# Fitting a nanobody to a SET domain methyltransferase

How can one binder cover greasy side chains while also satisfying the charges and backbone groups among them? That was the problem at this site on a SET domain-containing protein-lysine N-methyltransferase from the Terrabacteria group. Every structure and binding outcome here was computed, not measured.

The target: MHPHRPDHWLHAAVEVRPSPIAGRGLFARAPIAAGTVVARLGGRLVDDAGLRAAFADADGYVDTIVVDAGRHLLLAPGGDIRFANHACDPNLGWADEYTLVATSGIAGGDELTSDYSTSTVDADWVLRCHCPSTRCRQMVTGEDWRIPQLQQRYAGWWPPYLQRLIDGSA

The starting nanobody: EVQLLESGGGEVQPGGSLRLSCAASGFTISENNMHWYRQAPGKQREWVSTIDDRGIIYYAESVKGRFTISRDNAKNTLYLQMSSLRAEDTAVYYCARNRPHFPPSMVWGQGTLVTVKP

Here is the predicted structure of the unmutated complex.
């Protein structure tokens, strides 16, 4: 597992704008080349007990991602990365447990999107997606990493934990 | 603390009506994607209806025309008005919430039982 940081980082070419997908979104101010690091997630690593404690003490929402079996990143509050919207045909992928990269060139003015199913393994998580893409899965779930077509399409861009699950299920 | 509490379940005759409620606390329902799901005994949990953070409403084909989702933002409460109930609508009904932002998150209620007598 790579070292983590306490604070979020977002590439200077990325800005928040109103989004036709939902509310606000992340947009490229200028072209972003494929392979460019776009964001690093900041926060605090906890185990399952620490996660339960954080939820018990939270005054509001606690934002988390799973990074390994029984290990979680509690996201630092207030980062603009939270405005990254879901798309079933995304242009972001993962370089490591905390790092999002452009998987293709992103033109200035284009929205940056992630497939949220790459951020969770929670079998109880679902997202009803209504995007116009022909690749829209309509029901996006925390088990979508099991779908062979996604495994192939996102090859090289899965978070390390989900890649290990994919490799262990073969 | 984020919580969802369903109520309004019970026994009803075929063709009858029920109104389910879901009281939310710890977040504002109008800023979130709100859902109803159901689970019949021995079956997988099934999506029923959604009202998203923009107020756009979706229904599963099996309930379209019979069920109506709504919300009361002042009471922070989600509703499901069910009419023309059938035996196959018998299930535990769950209220659920996604945040409309990264990272993915899901909160479920404990459920309320609806029984449509055969």
């Amino acid at each position: 597992m790579h070292p983590h940081r306490p604070d979020h980082w977002l590439h200077a070419a990325v800005e928040v704008r109103p989004s036709p997908i939902a509310g606000r979104g992340l947009f490229a101010r200028a072209p972003i080349a494929a392979g460019t690091v776009v964001a690093r997630l900041g926060g605090r690593l906890v185990d399952d007990a620490g996660l339960r404690a954080a939820f018990a003490d939270a005054d509001g929402y606690v934002d988390t991602i799973v990074v390994d079996a029984g290990r979680h990143l509690l996201l630092a509050p207030g980062g603009d990365i939270r405005f990254a919207n879901h798309a079933c045909d995304p242009n972001l992928g993962w370089a490591d447990e905390y790092t999002l990269v452009a998987t293709s060139g992103i033109a200035g003015g284009d929205e940056l999107t992630s497939d949220y199913s790459t951020s969770t393994v929670d079998a109880d998580w679902v997202l009803r997606c209504h995007c116009p893409s022909t690749r829209c899965r309509q029901m996006v779930t925390g088990e979508d990493w099991r779908i062979p077509q996604l495994q192939q399409r996102y090859a090289g861009w899965w978070p390390p934990y989900l890649q290990r699950l994919i490799d262990g299920s073969a | 603390e984020v919580q969802l509490l369903e109520s309004g379940g019970g026994e009803v005759q075929p063709g009858g009506s029920l109104r389910l409620s879901c009281a939310a606390s710890g977040f504002t329902i109008s800023e979130n994607n709100m859902h109803w799901y159901r689970q019949a005994p021995g079956k997988q949990r099934e999506w029923v209806s959604t009202i998203d953070d923009r107020g756009i409403i979706y229904y599963a084909e099996s309930v379209k025309g019979r069920f109506t989702i709504s919300r009361d933002n002042a009471k922070n409460t989600l509703y499901l008005q069910m009419s023309s109930l059938r035996a196959e609508d018998t299930a535990v009904y769950y209220c659920a919430r996604n945040r409309p932002h990264f990272p993915p998150s899901m909160v479920w209620g404990q459920g309320t039982l609806v029984t449509v007598k055969p």

Numbering is sequential along each chain, with no antibody scheme.

At the start, the nanobody's third binding loop, CDR3, made most of the contacts. Its Phe102 lay among target residues including Leu41, Trp94 and Tyr116, flanked by its own Pro103 and Pro104. Each round edited the best design so far.

## Round 1: N33Y

Asn33, in CDR1, grazed target Leu127. Tyrosine left predicted binding about the same. Its ring reached target Ala22, apparently to little benefit, and the edit was dropped.

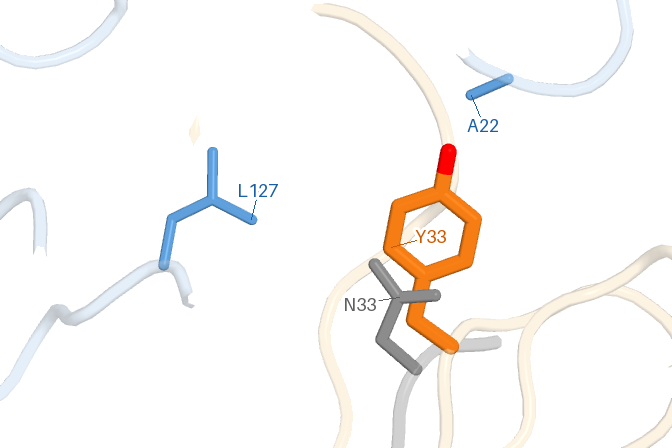
N33Y near target Ala22 and Leu127, with the old side chain gray, the new one orange and target residues blue. Here and below, any dashes link polar atoms that lie close in one sampled model; a bond that most other predictions lack is treated as absent in the text.

## Round 2: H101R/P103A

In CDR3, His101 rested against target Arg82, and Pro103 against target Asp63, Ile65 and Leu75. The calculation strongly disfavored the pair and found no reliable placement. Repulsion between arginines or loss of proline's rigid ring could have been responsible.

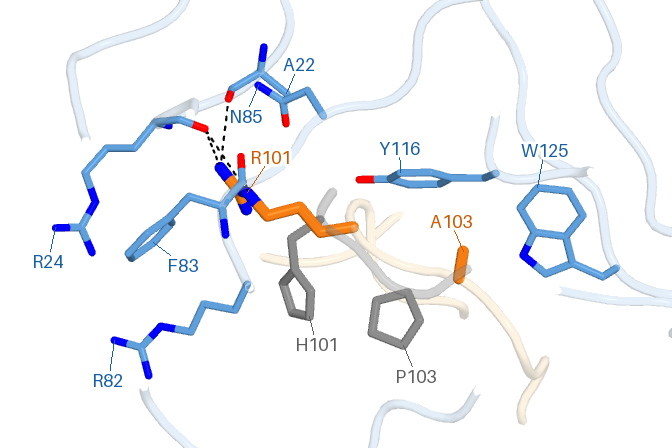
H101R/P103A with target Arg82, Tyr116 and Trp125.

## Round 3: R54D/H101N

Arg54, in CDR2, brushed target Ile21, while His101 lay on target Arg82. This variant was predicted to bind more weakly. Asp54 found no lasting partner and Asn101 kept the histidine's contact, so the charge reversal was a plausible but unproven cause.

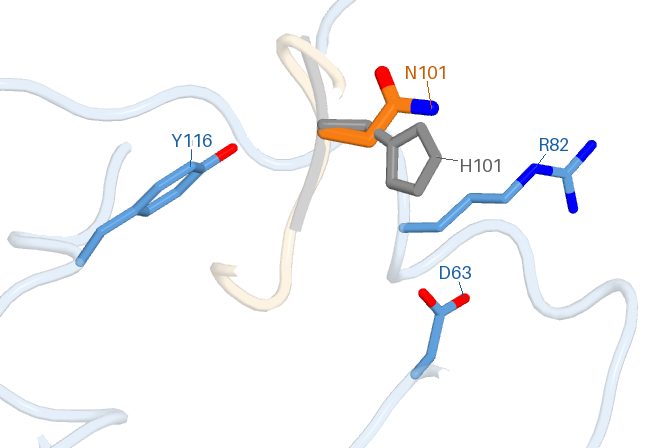
H101N with target Asp63, Arg82 and Tyr116.

## Round 4: I57T/R99N

Ile57, in CDR2, had no stable contact; Arg99, in CDR3, touched target Tyr61 and formed a salt bridge with target Asp63. The calculation favored the pair, and both edits were carried forward. Thr57 remained unengaged, and Asn99 kept the tyrosine contact without the bridge. These contacts did not explain the gain, but the salt bridge was evidently dispensable in the model.

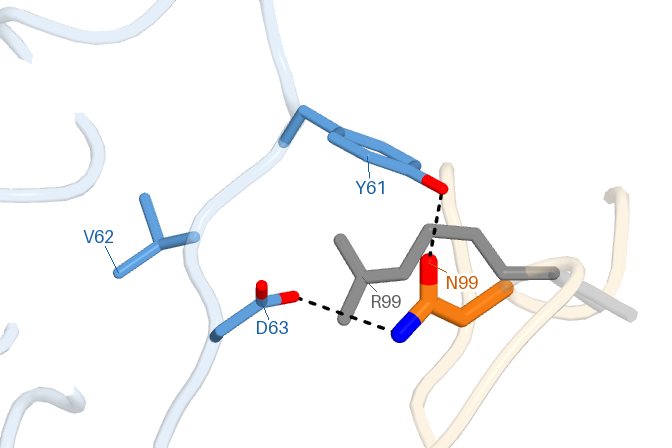
R99N beside target Tyr61 and Asp63.

## Round 5: Y58Q/M106H

Tyr58, in CDR2, now leaned on target Arg128, and Met106, in CDR3, on target Trp125. The calculation was indifferent, so neither edit was kept. Gln58 met target Met139, and His106 added hydrogen bonds to the target backbone at Asp124 and Val126. Such bonds may only have repaid the cost of stripping away water.

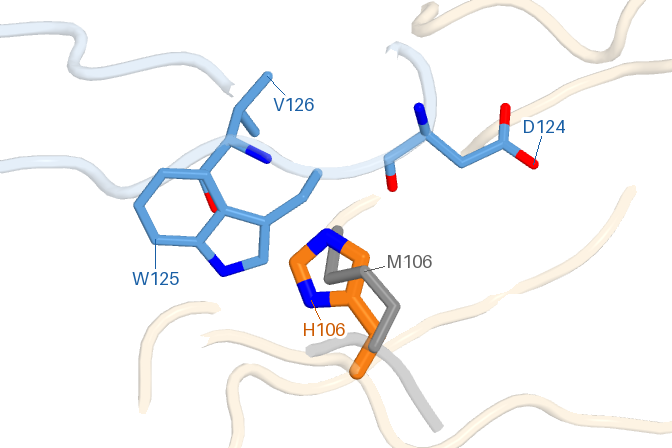
M106H alongside target Asp124, Trp125 and Val126.

## Round 6: P104G/S105M

In CDR3, Pro104 nestled against target Tyr116, Ser119, Thr120 and Trp125, the last of which Ser105 skimmed. Much weaker binding was predicted, and the complex could not be modelled with confidence. Glycine may have loosened the loop, or methionine crowded it.

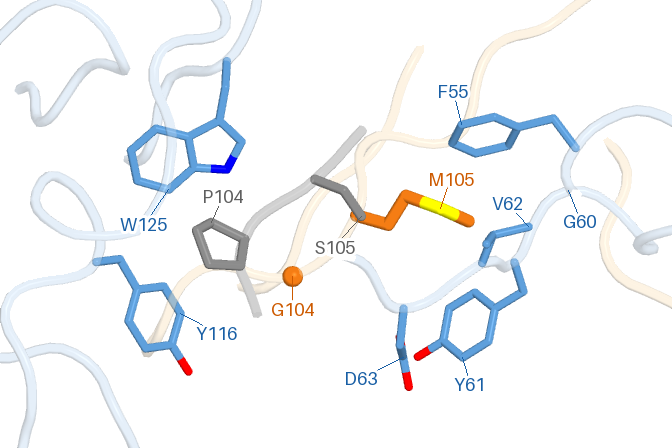
P104G/S105M laid onto the earlier design's pose, near target Tyr61, Tyr116 and Trp125.

## Round 7: N33D/I56L

Asn33 lightly touched target Leu127 and Arg128, while Ile56, in CDR2, lacked a regular partner. Predicted binding hardly moved, and the edits were set aside. Asp33 hydrogen-bonded to the backbone of target Arg128, and Leu56 stayed free. Again, an added hydrogen bond came without a gain.

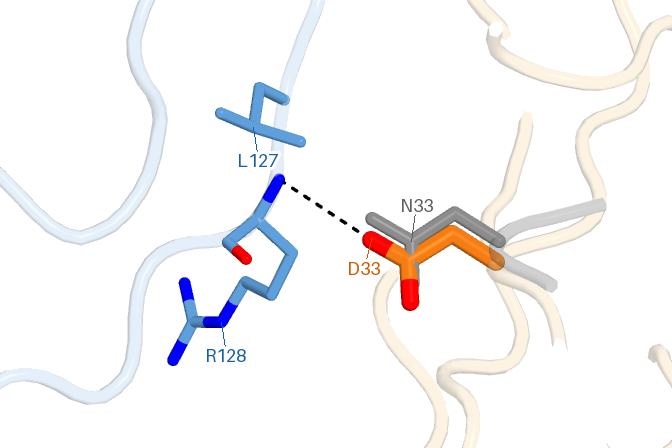
N33D next to target Leu127 and Arg128.

## Round 8: H101S/F102H

His101 hydrogen-bonded to target Arg82. Phe102 occupied its largely hydrophobic pocket, with its backbone bonded to target Arg82 and Tyr116. These edits were heavily disfavored by the calculation, and no trustworthy pose emerged. A smaller, polar ring probably suited that pocket poorly, although F102H was never tested alone.

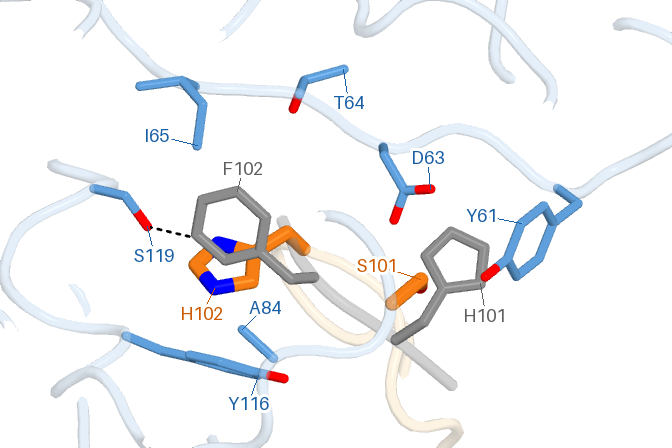
H101S/F102H among target Ile65, Ala84 and Tyr116.

## Round 9: Y58D/S105Y

Tyr58 lay against target Arg128, and Ser105 just reached target Trp125. The variant was predicted to bind far more weakly, with its position left uncertain. Aspartate might have been expected to suit a nearby arginine, but the pair could not separate its effect from that of the added ring.

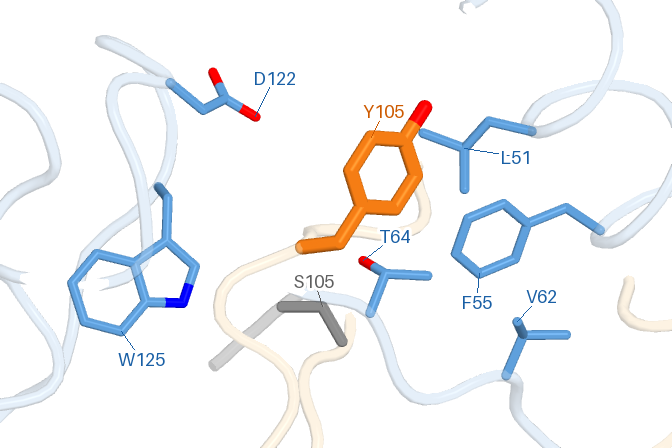
S105Y with target Phe55, Val62 and Trp125.

## Round 10: R54N/S105F

Arg54 rested on target His130, and Ser105 sat at the edge of target Trp125. The calculation disfavored this pair by a wide margin and gave no dependable complex. Bulk at binder position 105 was a recurring suspect, though so far always accompanied by another edit.

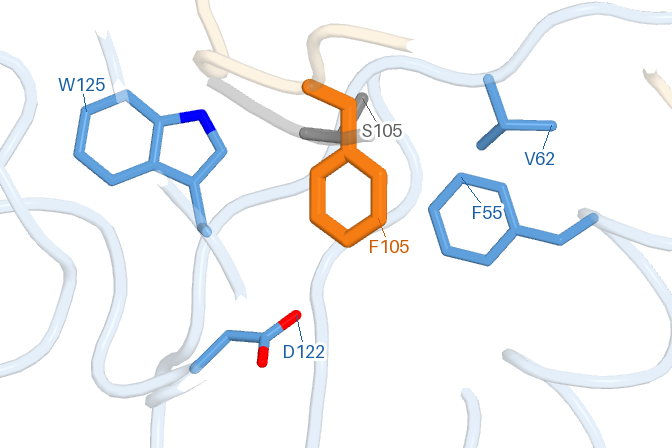
S105F near target Phe55, Asp122 and Trp125.

## Round 11: S105Y

Here only Ser105, with its glancing contact to target Trp125, was changed. Predicted binding was far weaker, and no convincing pose was found. Tyrosine alone was thus enough to account for round 9. The likeliest reading was lack of room: a residue can touch little and still need to be small.

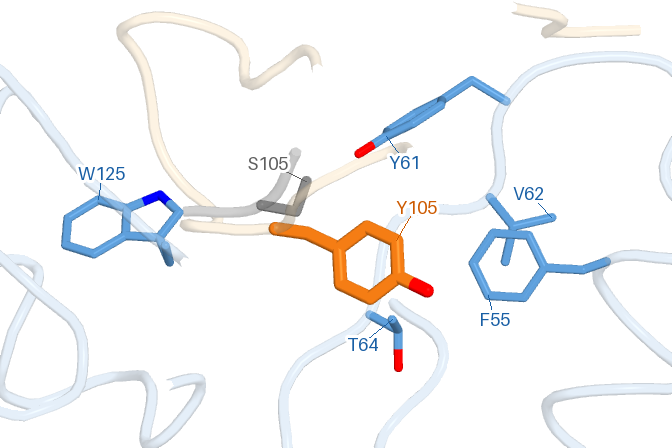
S105Y with target Phe55, Tyr61 and Trp125.

## Round 12: Y58S/H101G

Tyr58 contacted target Arg128, while His101 touched and hydrogen-bonded to target Arg82. Tighter binding was predicted, and both edits joined the best design so far. Ser58 hydrogen-bonded to target Arg128, which the binder's Asp52 now also touched, and the Gly101 backbone bonded to target Tyr116. Smaller residues may have let both loops settle, though neither edit could be credited alone.

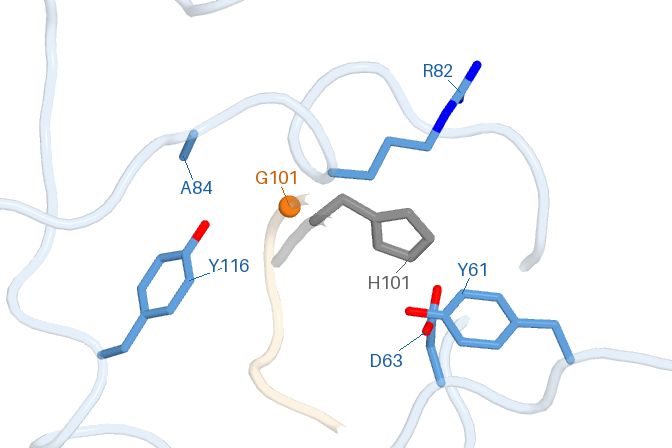
H101G near target Arg82 and Tyr116.

## Round 13: D52S

Asp52, in CDR2, formed a salt bridge with target Arg128. Serine was favored by the calculation and retained. It still lay against that arginine, and also touched and hydrogen-bonded to target His130. A small neutral hydroxyl seemed to fit these two neighbors better than a carboxylate, which is costly to bury.

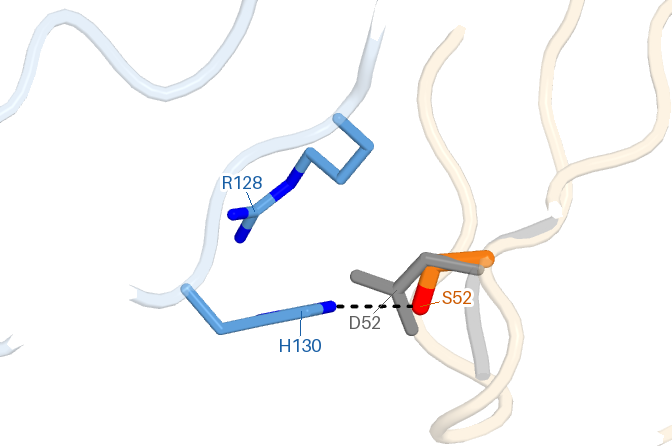
D52S with target Arg128 and His130.

## Round 14: R54S/I56T

Arg54 and Ile56 both now pressed against target His130. With them shortened, the nanobody was predicted to bind more weakly. Ser54 hydrogen-bonded to the histidine, but Thr56 only grazed it and target Arg128. The new bond probably failed to replace the lost packing.

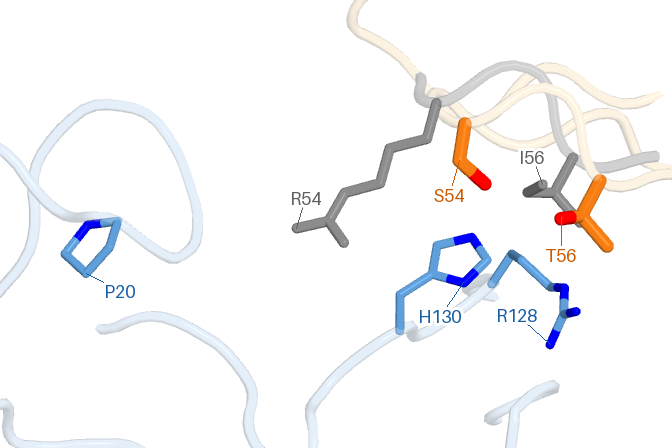
R54S/I56T near target Pro20, Arg128 and His130.

## Round 15: S58Y

Ser58 by now made only faint contact with target Arg128 and Met139. Restoring the original tyrosine was strongly disfavored by the calculation. The ring covered target Arg128 and His130 and hydrogen-bonded to the latter, while the binder's Ser52 lost its arginine contact. Tyrosine may have disturbed the remodelled CDR2, but the contacts did not explain so large a drop.

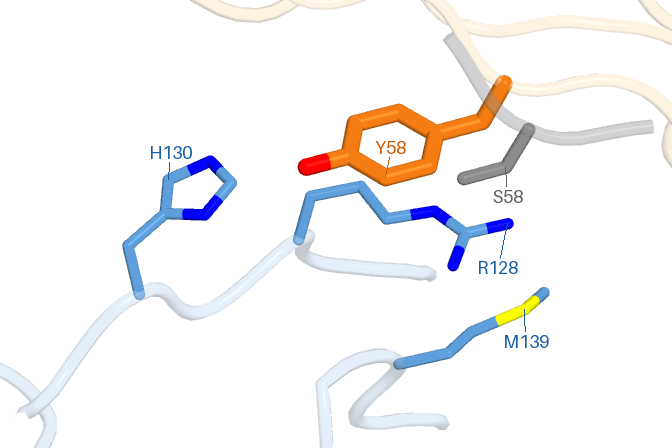
S58Y with target Arg128, His130 and Met139.

## Round 16: P103L/S105I

Pro103 sat on target Asp63, Ile65 and Leu75, and Ser105 now hydrogen-bonded to target Tyr61. The prediction was for much weaker binding. Leu103 kept the proline's partners and added target Thr64, while Ile105 met target Phe55 and Thr64. However, the binder's Phe102 lost contact with target Ile65 and Ile81, along with its backbone bond to target Tyr116, suggesting that larger neighbors had shifted it.

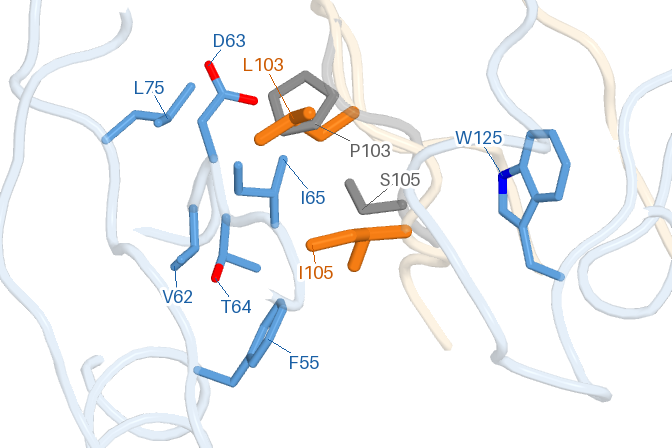
P103L/S105I among target Phe55, Thr64, Ile65 and Leu75.

## Round 17: G101N/S105Y

The Gly101 backbone bonded to target Tyr116, and Ser105 to target Tyr61. The calculation sharply disfavored the pair and could not place it reliably. Tyrosine was the likely cause, given round 11, though asparagine may have contributed.

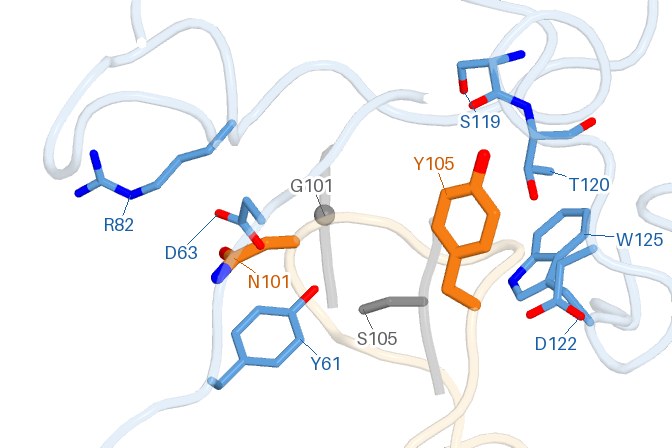
G101N/S105Y laid onto the earlier design's pose, near target Tyr61, Arg82 and Trp125.

## The resulting design: D52S/I57T/Y58S/R99N/H101G

The overall best came from round 13 and included the edits of rounds 4 and 12. It was predicted to bind far more tightly than the start, with a confidently modelled interface.

Its sequence: EVQLLESGGGEVQPGGSLRLSCAASGFTISENNMHWYRQAPGKQREWVSTISDRGITSYAESVKGRFTISRDNAKNTLYLQMSSLRAEDTAVYYCARNNPGFPPSMVWGQGTLVTVKP

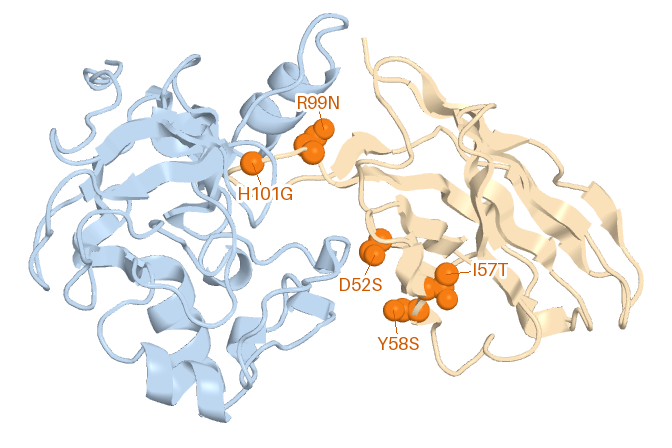
The whole final complex, with the target pale blue, the binder pale orange and side chains that differ from the start as orange spheres.

## What this target wants from a binder

The predictions favored a CDR3 built around Phe102, its nonpolar ring among target Leu41, Ile65, Ile81, Trp94 and Tyr116. They favored keeping the rigid Pro103 and Pro104, with glycine at 101 and a small serine at 105. Nearby, the binder's Asn98 bonded to the backbone of target Val126, Asn99 met target Tyr61, and Met106 covered target Trp125. Framework residues Tyr37, Arg45 and Trp108 surrounded target Asp124, though they were never varied.

In CDR2, facing target Arg128 and His130, the calculation preferred serines at 52 and 58 and the longer Arg54 and Ile56 for packing.

Above all, the predictions argued against bulk at binder position 105 and against returning tyrosine to 58 in the final setting. Replacing Phe102 or either neighboring proline also looked costly, though only in paired edits. Salt bridges to target Asp63 and Arg128 were expendable, and extra hydrogen bonds did not reliably tighten predicted binding.